# Designing an antibody Fv against a DUF4326 protein

The target is a DUF4326 domain-containing protein from Alphaproteobacteria.

Target sequence: MGEPIRMQRKRTPGWKMPPNTVSVTRPGKWGNPLRVGMWKDFTAADAVRQYQAWLDRDPAVRSYENCFGKPPSCEEIRAELGGKNLACWCALDQPCHADVLLELANRPSAPEPQHNGERR

Starting Fv: VH: QVQLPESGPRLVKPSETLSLTCSVSGESISASYYSWTWIRQHPGKGLEWIGNIFYDGDPNYSPSLKTRLTISIDTSKNQFYLRLNSATAADTAVYYCARRITYFDDESGPLTRIDVWGQGTTVTVSS VL: DIVMTQSPLSLPVTPGEPASISCRSSQSLVLFLGINFLDWYLQKPGQSPQLLIYLASNRASGVPDRFSGSGSGTYFTLKISRVEAEDVGVYYCMQSFENPPTFGQGTKVEIK

Folding the sequences together gives this model.
């Protein structure tokens, strides 16, 4: 079983969603509501950075909850997307919010620290 | 239909905790696109947003009240709560609970609004 | 916090005549695509507030078409084309652009 990957959806006839793959496109819970061109000079990289900020509940973008709603929690991301490939329309060489979700869904648990007697 | 009665003590002594309950009837409190909201109105004055909470217990607080404020939710009882510590006379107000829709529709854009209000309960902070 | 300033604060009206209330915000309420995060509420005597207009110009369900909202950016207007006796109360604008949502001071509409 390979590591989960980001995949590109195709509009070509006959293309099918592979097994163990979740679409993260609009419309839907996992779509990025931040779109290229939403503001002047707002690029795909900007949309991904703002998506990350929305998920992180960054104070600089708290208004996003009033517009886009509550972001998915880290627990929801891990529970629903963990171990699954994520498919979006974006070309694989372009910035995509799927990379943000892929990382958060599959982030290894940090080892619990063990310190015999040296916690002073 | 949907009703949001507020309940709790009407008289609170200074320095004590103001505690209110909003009981949601006519629908489940668990929908992800609602935020459950507290708003107050001081005597002879306008409306002030206090904070809200989502079904999963994730709150937002007014910055001016944040250090004294706790909002919580119990989905099994279909209720959400307001606790305001260290009450002063400045906290005397009518307190409303309210339902806010907070989601983004891909076609029509944001659909944010406060569409249901409770009847309000007056709380007096006095010796 | 975004400051919301209403004018006038008191508005005596004659039934059948138009009325207009303005609301200014201390910063733009447009996030993108011309969408303005400004709502209007009416609090009738002895009642809780009720939603009239959301996102600057959309009438809430059941609100008569004599009510209309307009404006963009930092300046918004609520109009009542022909005031009726049931329209008395305090009108509030509210910004829903960011937390905390904030209200104007209110405009008291009353029959003169």
């Amino acid at each position: 079983m390979g590591e989960p990957i980001r995949m590109q959806r195709k509009r070509t006839p006959g293309w099918k969603m592979p097994p163990n793959t979740v679409s993260v496109t609009r419309p839907g819970k996992w779509g990025n509501p931040l779109r290229v061109g939403m503001w002047k000079d707002f690029t795909a990289a900007d949309a991904v950075r703002q998506y990350q900020a929305w998920l992180d509940r960054d104070p600089a973008v708290r208004s996003y909850e009033n517009c886009f709603g509550k972001p998915p929690s880290c627990e929801e991301i891990r529970a629903e997307l963990g171990g699954k490939n994520l498919a979006c329309w974006c070309a694989l060489d372009q910035p995509c919010h799927a990379d943000v979700l892929l990382e958060l869904a599959n982030r290894p648990s940090a080892p619990e620290p063990q310190h015999n007697g040296e916690r002073r | 239909q949907v009703q949001l009665p507020e309940s709790g003590p009407r008289l609170v002594k200074p320095s004590e905790t103001l505690s209110l309950t909003c009981s949601v009837s006519g629908e489940s409190i668990s929908a992800s696109y609602y935020s459950w909201t507290w708003i107050r109105q001081h005597p002879g004055k306008g409306l002030e947003w206090i904070g809200n909470i989502f079904y999963d217990g994730d709150p937002n607080y007014s910055p001016s009240l944040k250090t004294r404020l706790t909002i919580s939710i119990d989905t099994s009882k279909n209720q959400f709560y307001l606790r305001l510590n260290s009450a002063t006379a400045a906290d005397t107000a009518v307190y409303y609970c309210a339902r806010r829709i907070t989601y983004f529709d891909d076609e029509s854009g944001p659909l944010t609004r406060i569409d249901v209000w409770g009847q309000g309960t007056t709380v007096t902070v006095s010796s | 916090d975004i400051v919301m300033t209403q004018s006038p604060l008191s508005l005596p009206v004659t039934p059948g005549e138009p009325a207009s209330i303005s609301c200014r915000s201390s910063q733009s309420l447009v996030l993108f695509l011309g969408i303005n995060f400004l709502d209007w509420y009416l609090q009738k005597p002895g009642q809780s507030p009720q939603l009239l207009i959301y996102l600057a110009s959309n009438r809430a369900s059941g609100v008569p078409d004599r009510f209309s909202g307009s404006g963009s950016g930092t300046y918004f207007t609520l109009k009542i084309s022909r005031v009726e006796a049931e329209d008395v109360g305090v009108y509030y604008c509210m910004q829903s652009f960011e937390n905390p949502p904030t209200f104007g001071q209110g405009t008291k509409v009353e029959i003169k």

The site combines a helical stretch from Ser63 to Phe68, helical Glu76, and loops bearing Arg26 to Lys29, Arg35, Met38, Trp39, Arg57 and Lys70. Binder residues are marked VH or VL; unmarked residues are the target's. Numbering is sequential along each chain, not by an antibody scheme.

Every structure here is a computed model, and every binding outcome a prediction rather than a measurement. Each trial modifies, and is compared with, the best design so far.

## Trial 1

VH Asp56Gly removes a salt bridge to Lys70, and VH Phe104His replaces a ring resting on Cys67 and Phe68. True or false: this variant binds less tightly than the starting design.

Prediction: True, far less tightly. No reliable pose emerges. Losing charge pairing, hydrophobic packing or both may be responsible.

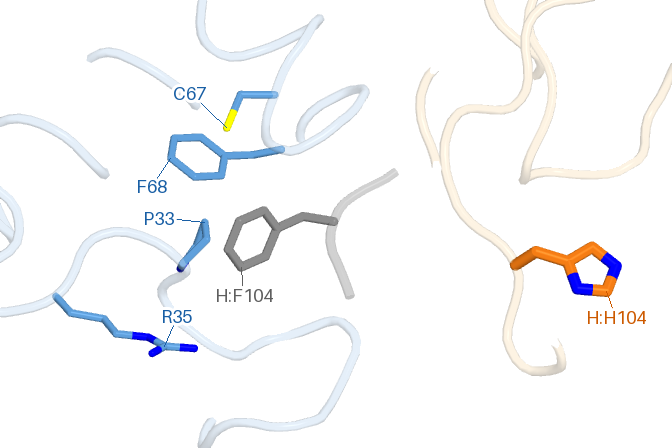
VH Phe104His overlaid on the earlier pose near Cys67 and Phe68, with the old side chain gray, the new one orange and target residues blue. Each close-up shows one of several predicted models, with close polar atoms joined by dashes; the discussion ignores those that don't recur across predictions.

## Trial 2

VL Phe37Val shrinks a side chain lying against Cys67, while VL Glu98Gly removes one grazing Ser63 and Asn66. Does binding go up, go down or stay flat?

Prediction: Down. VL Val37 still meets Cys67, and VL Gly98 makes a backbone hydrogen bond to Asn66. However, VH Phe104 leaves Cys67 and VH Asp106 loses its Arg35 salt bridge, suggesting that the smaller residues unsettle the neighboring loop.

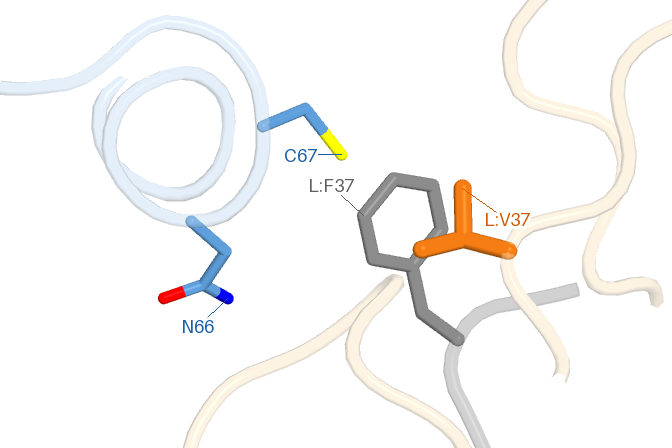
VL Phe37Val beside Asn66 and Cys67.

## Trial 3

VH Arg100Phe replaces a hydrogen-bond partner of Asn66. VL Phe32Tyr adds a hydroxyl to a ring nestled among Met38, Trp39, Cys67 and Phe68. Would these help or hurt the interaction?

Prediction: Hurt, badly. The model finds no convincing placement. Burying a hydroxyl in that nonpolar patch could be costly, as could losing the arginine.

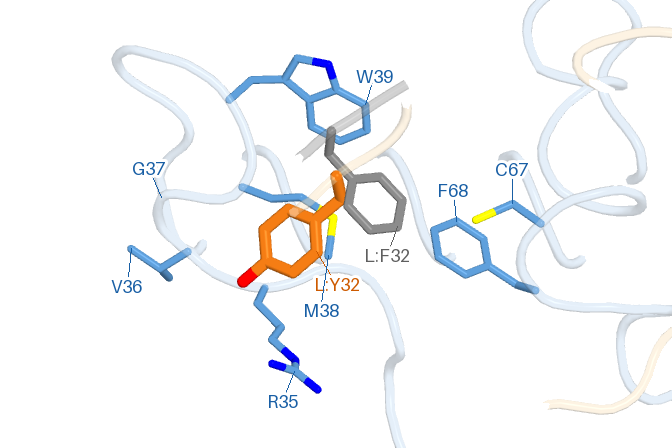
VL Phe32Tyr overlaid on the earlier pose near Met38, Trp39, Cys67 and Phe68.

## Trial 4

VH Phe54Tyr alters a ring packed against Lys70, and VL Phe97Leu trims one that skims Ser63 and Asn66. True or false: this variant binds less tightly than the best design so far.

Prediction: False; it binds more tightly, and both substitutions carry forward. VH Tyr54 keeps the Lys70 contact, the VL Leu97 backbone hydrogen-bonds to Asn66, and VH Phe104 and VL Leu33 reach Met38. The smaller leucine may allow closer seating, though its share cannot be separated from the tyrosine's.

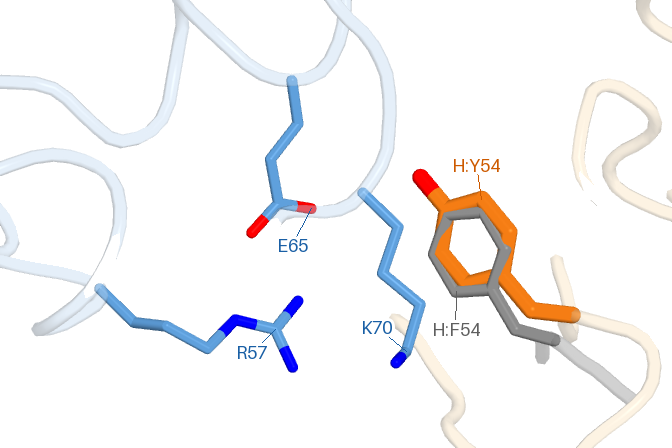
VH Phe54Tyr with Arg57, Glu65 and Lys70.

## Trial 5

VH Tyr103Phe changes a residue brushing Cys67. VH Asp106Tyr replaces one that packs against Arg26 and Pro27 and forms a salt bridge with Arg35. Is binding up, down or flat?

Prediction: Roughly flat, so neither is kept. VH Phe103 remains peripheral. VH Tyr106 lies along Arg26, Pro27, Gly31 and Pro33, hydrogen-bonding to the Gly28 and Gly31 backbones. These contacts plausibly offset the lost salt bridge and reduced packing on Met38.

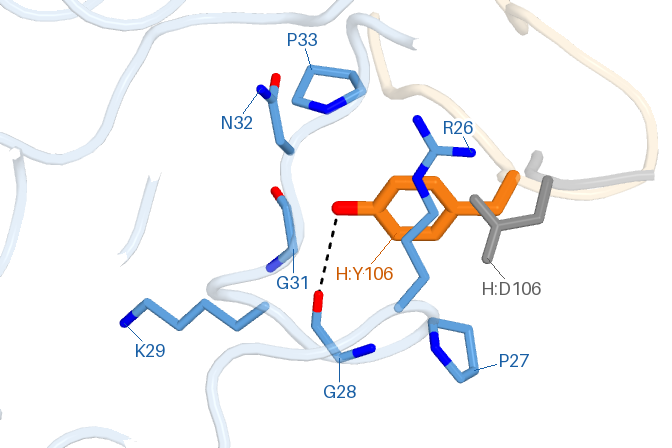
VH Asp106Tyr beside the stretch from Arg26 to Pro33.

## Trial 6

VH Tyr54Gln removes the ring against Lys70, and VH Thr112Tyr enlarges a residue hydrogen-bonded to the Asn66 backbone. Do they help or hurt?

Prediction: They hurt greatly, leaving no dependable pose. Glutamine offers less flat surface for the lysine's hydrocarbon chain, and tyrosine may be too bulky for threonine's place.

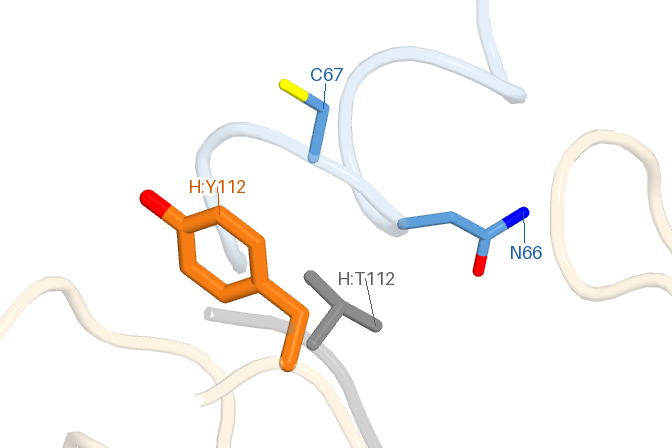
VH Thr112Tyr overlaid on the earlier pose near Asn66 and Cys67.

## Trial 7

VH Asp56Tyr replaces the salt-bridge partner of Lys70, and VL Glu98Leu changes a residue just reaching Asn66. True or false: binding weakens.

Prediction: True, by a wide margin. VL Leu98 packs against Arg62 and Ser63 and bonds to Asn66 through its backbone, but VH Tyr56 scarcely meets Lys70. The hydrogen bonds from VH Tyr55 to Glu76 and VH Thr112 to Asn66 vanish. As in trial 1, the missing negative charge is a likely contributor.

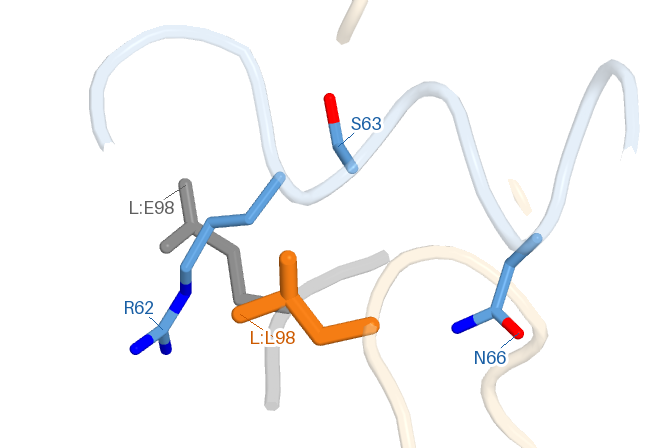
VL Glu98Leu with Arg62, Ser63 and Asn66.

## Trial 8

VH Arg100Leu replaces a residue that packs against and hydrogen-bonds to Asn66. VH Pro110Ser replaces one resting on Cys67. Up, down or flat for binding?

Prediction: Sharply down. VH Leu100 has no lasting target contact, VH Ser110 only grazes Cys67, and VH Phe104 loses Cys67 while gaining Pro33. Both substitutions lie in CDR-H3, whose shape may depend on proline's rigidity or arginine's long polar side chain.

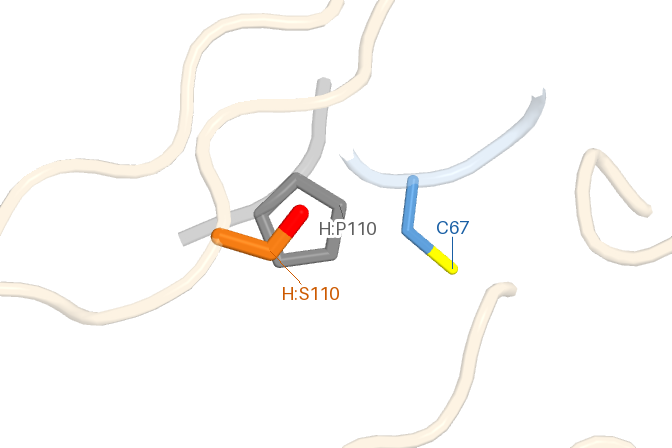
VH Pro110Ser beside Cys67.

## Trial 9

VH Asn60Thr changes a hydrogen-bond partner of Arg62. VL Leu31Phe enlarges a residue packed against Trp39, Tyr64 and Cys67. Would the pair help or hurt binding?

Prediction: Hurt. VL Phe31 adds Phe68 to its neighbors but loses the leucine's backbone hydrogen bond to Trp39, and VH Thr60 hardly reaches Arg62. Packing on Met38 by VH Phe104 and VL Leu33 also goes, perhaps because the larger ring displaces them.

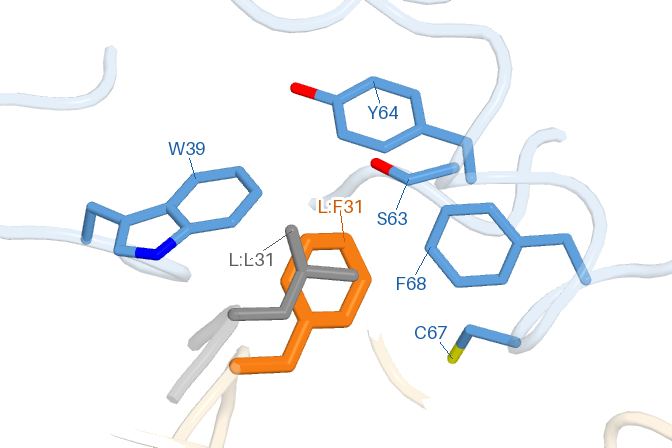
VL Leu31Phe among Trp39, Tyr64, Cys67 and Phe68.

## Trial 10

VH Tyr54Gln and VH Asp56Ala replace, respectively, the ring and a salt bridge at Lys70. True or false: this variant binds less tightly.

Prediction: True, much less tightly. VH Gln54 still packs against Lys70, but VH Ala56 makes only glancing contact. VH Asp58 loses its own bridge to that lysine, and VH Tyr55 its hydrogen bond to Glu76. These CDR-H2 contacts appear to support one another.

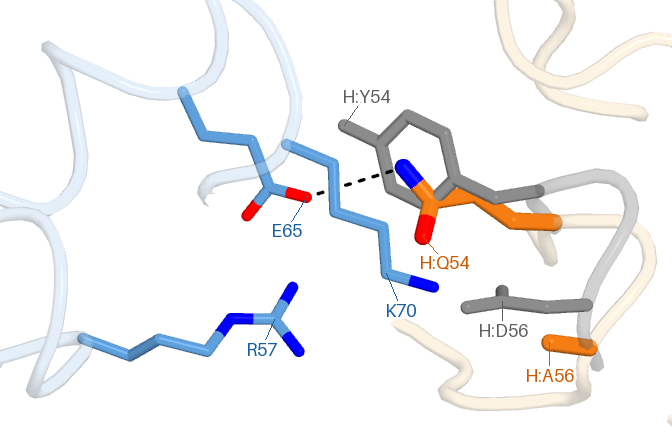
VH Tyr54Gln and VH Asp56Ala with Arg57, Glu65 and Lys70.

## Trial 11

VH Tyr54Gln, at the Lys70 contact, now accompanies VH Pro110Leu, at the Cys67 contact. Does binding rise, fall or stay flat?

Prediction: It falls steeply, and no trustworthy pose is found. Every variant with VH Gln54 fares poorly, which suggests the ring matters, although each carries another substitution. Here, losing proline could also loosen CDR-H3.

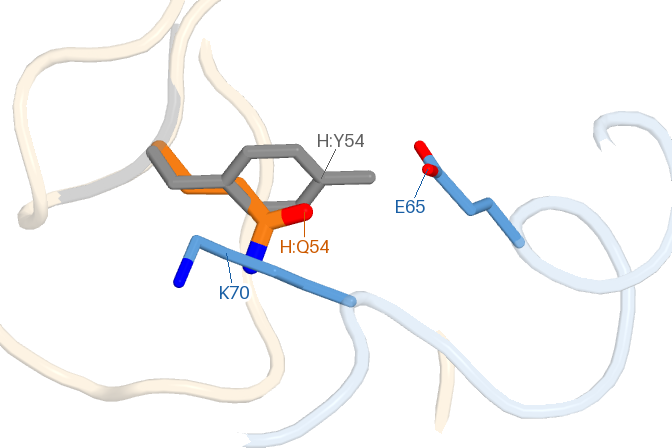
VH Tyr54Gln overlaid on the earlier pose near Glu65 and Lys70.

## Trial 12

VH Ser32Phe and VL Pro101Tyr put aromatic rings at positions with no consistent target contact. Would they help or hurt?

Prediction: Help, and both carry forward. VH Phe32 packs against Gly28 and Lys29, while VL Tyr101 stays off the target. VH Tyr103 gains Pro27 and VH Phe104 gains Arg35. This broader packing seems to outweigh losses that include the hydrogen bond from VH Arg100 to Asn66, though VL Tyr101 could also contribute indirectly.

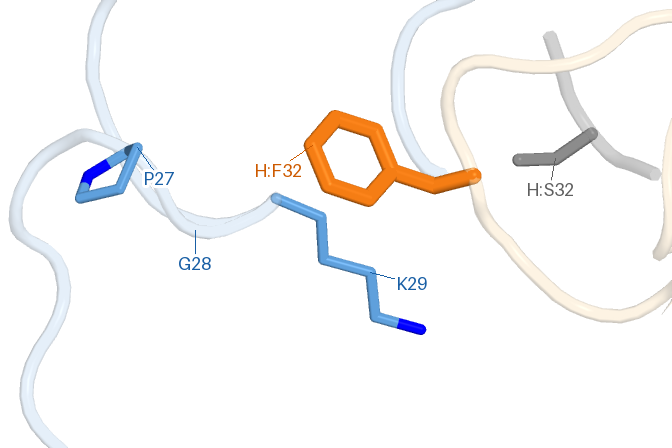
VH Ser32Phe with Pro27, Gly28 and Lys29.

## Trial 13

VH Phe104Tyr adds a hydroxyl to a ring contacting Arg35, Met38, Cys67 and Phe68. VL Leu97Val shortens a residue whose backbone bonds to Asn66. True or false: binding weakens.

Prediction: False; it strengthens, and both substitutions are kept. VH Tyr104 packs against Arg35, Met38 and Phe68 and adds a backbone hydrogen bond with Arg35. VL Val97 retains the Asn66 bond, and VH Tyr103 joins VH Tyr104 in backbone pairing with Cys67. Tyrosine plausibly suits this border between polar and nonpolar surface, but valine may share the credit.

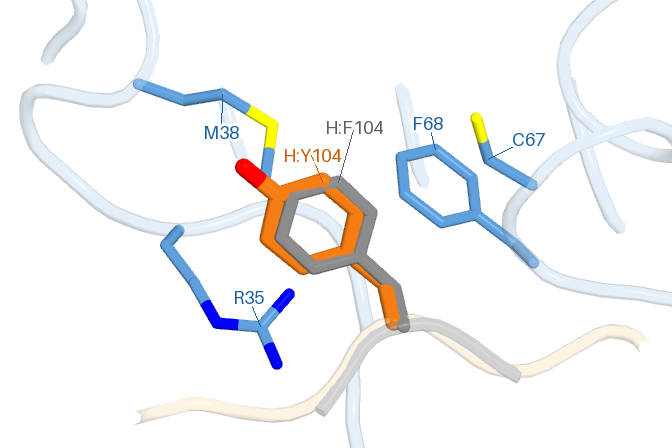
VH Phe104Tyr among Arg35, Met38, Cys67 and Phe68.

## Trial 14

VH Thr112Tyr replaces a hydrogen-bond partner of the Asn66 backbone, and VL Ile35Leu alters a residue skimming Cys67. Is binding up, down or flat?

Prediction: Far down. VL Leu35 loses touch with the target. VH Tyr112 packs against Cys67 and bonds to its backbone, while VH Tyr103 and VH Tyr104 lose their backbone pairing there. The large ring apparently displaces more useful contacts, consistent with trial 6.

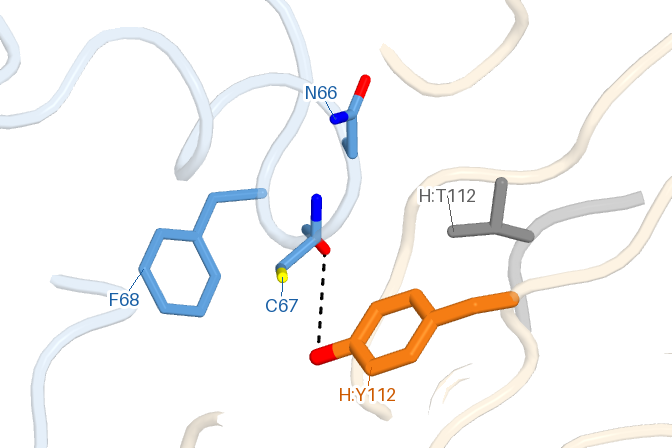
VH Thr112Tyr beside Asn66, Cys67 and Phe68.

## Trial 15

VH Phe32Ser removes the ring on Gly28 and Lys29. VH Asp106Thr removes the charge paired with Arg26 and Arg35. Help or hurt?

Prediction: Hurt, considerably. The pose moves, VH Ser32 makes no stable contact, and VH Tyr103 leaves Pro27. VH Thr106 still touches Arg26 and forms a backbone hydrogen bond with Arg35. Threonine supplies neither aspartate's charge nor the broad surface tyrosine offers in trial 5, which may compound the loss of the ring.

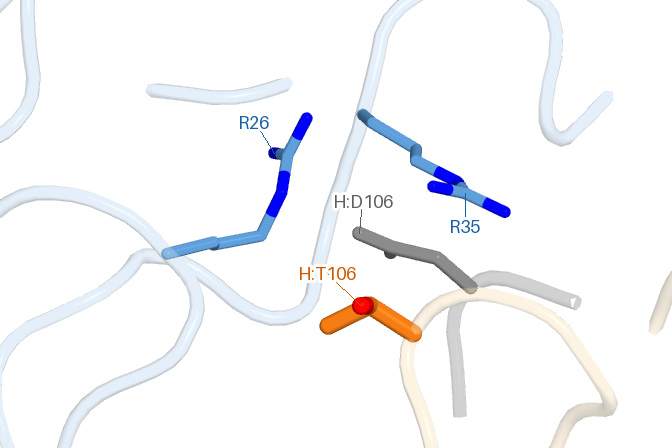
VH Asp106Thr with Arg26 and Arg35.

## Trial 16

VH Phe32Ser again removes the ring on Gly28 and Lys29, while VH Tyr104Phe alters the residue contacting Arg35, Met38, Cys67 and Phe68. True or false: this variant binds less tightly than the best design so far.

Prediction: True, far less tightly. The Fv shifts, leaving VH Ser32 grazing Lys70. VH Phe104 keeps its packing on Arg35 and Phe68 but loses Met38 and the backbone bonds to Arg35 and Cys67. Both VH Ser32 reversions move the pose, suggesting that VH Phe32 helps anchor it.

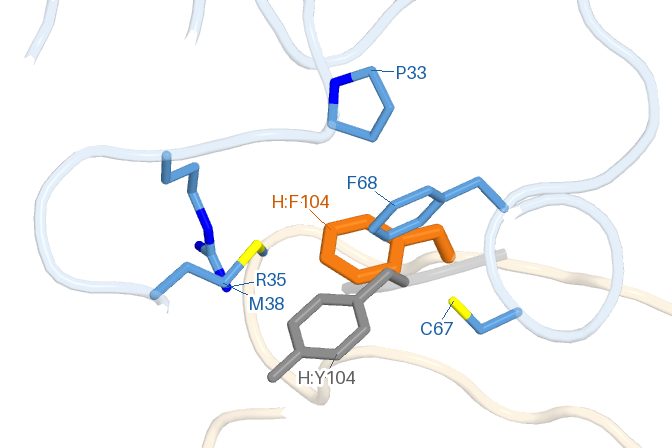
VH Tyr104Phe with Pro33, Arg35, Met38, Cys67 and Phe68.

## What this target wants

The best design overall comes from trial 13, with a confidently modeled interface and much stronger predicted binding than the start. It carries VH Ser32Phe, VH Phe54Tyr, VH Phe104Tyr, VL Phe97Val and VL Pro101Tyr.

Final Fv: VH: QVQLPESGPRLVKPSETLSLTCSVSGESISAFYYSWTWIRQHPGKGLEWIGNIYYDGDPNYSPSLKTRLTISIDTSKNQFYLRLNSATAADTAVYYCARRITYYDDESGPLTRIDVWGQGTTVTVSS VL: DIVMTQSPLSLPVTPGEPASISCRSSQSLVLFLGINFLDWYLQKPGQSPQLLIYLASNRASGVPDRFSGSGSGTYFTLKISRVEAEDVGVYYCMQSVENPYTFGQGTKVEIK

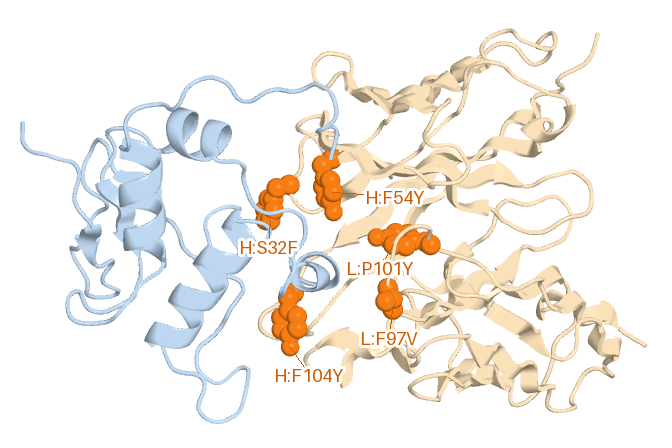
The final complex, with the target pale blue, the binder pale orange and side chains that differ from the start as orange spheres.

Because substitutions come in pairs, preferences at single positions remain inferences. Around Lys70, the predictions favor an aromatic at VH 54 and aspartate at VH 56, with VH Asp58 pairing with Arg57 and VH Tyr55 bonding to Glu76. Along the stretch from Arg26 to Lys29, they favor rings at VH 32 and VH 103, with aspartate at VH 106 pairing with Arg26 and Arg35, although tyrosine there appears comparable.

Around Met38, Trp39, Cys67 and Phe68, they favor VH Tyr104 and the nonpolar VL Leu31, VL Phe32, VL Leu33 and VL Phe37. Compact VH Thr112 and VL Val97 suit Asn66, where the hydrogen bonds involve backbone atoms.

The predictions argue against neutralizing VH Asp56, giving up the rings at VH 32, VH 54 or VH 104, replacing VH Arg100 or VH Pro110, and adding bulk at VH 112 or VL 31. A new contact tends not to pay when it displaces established ones nearby.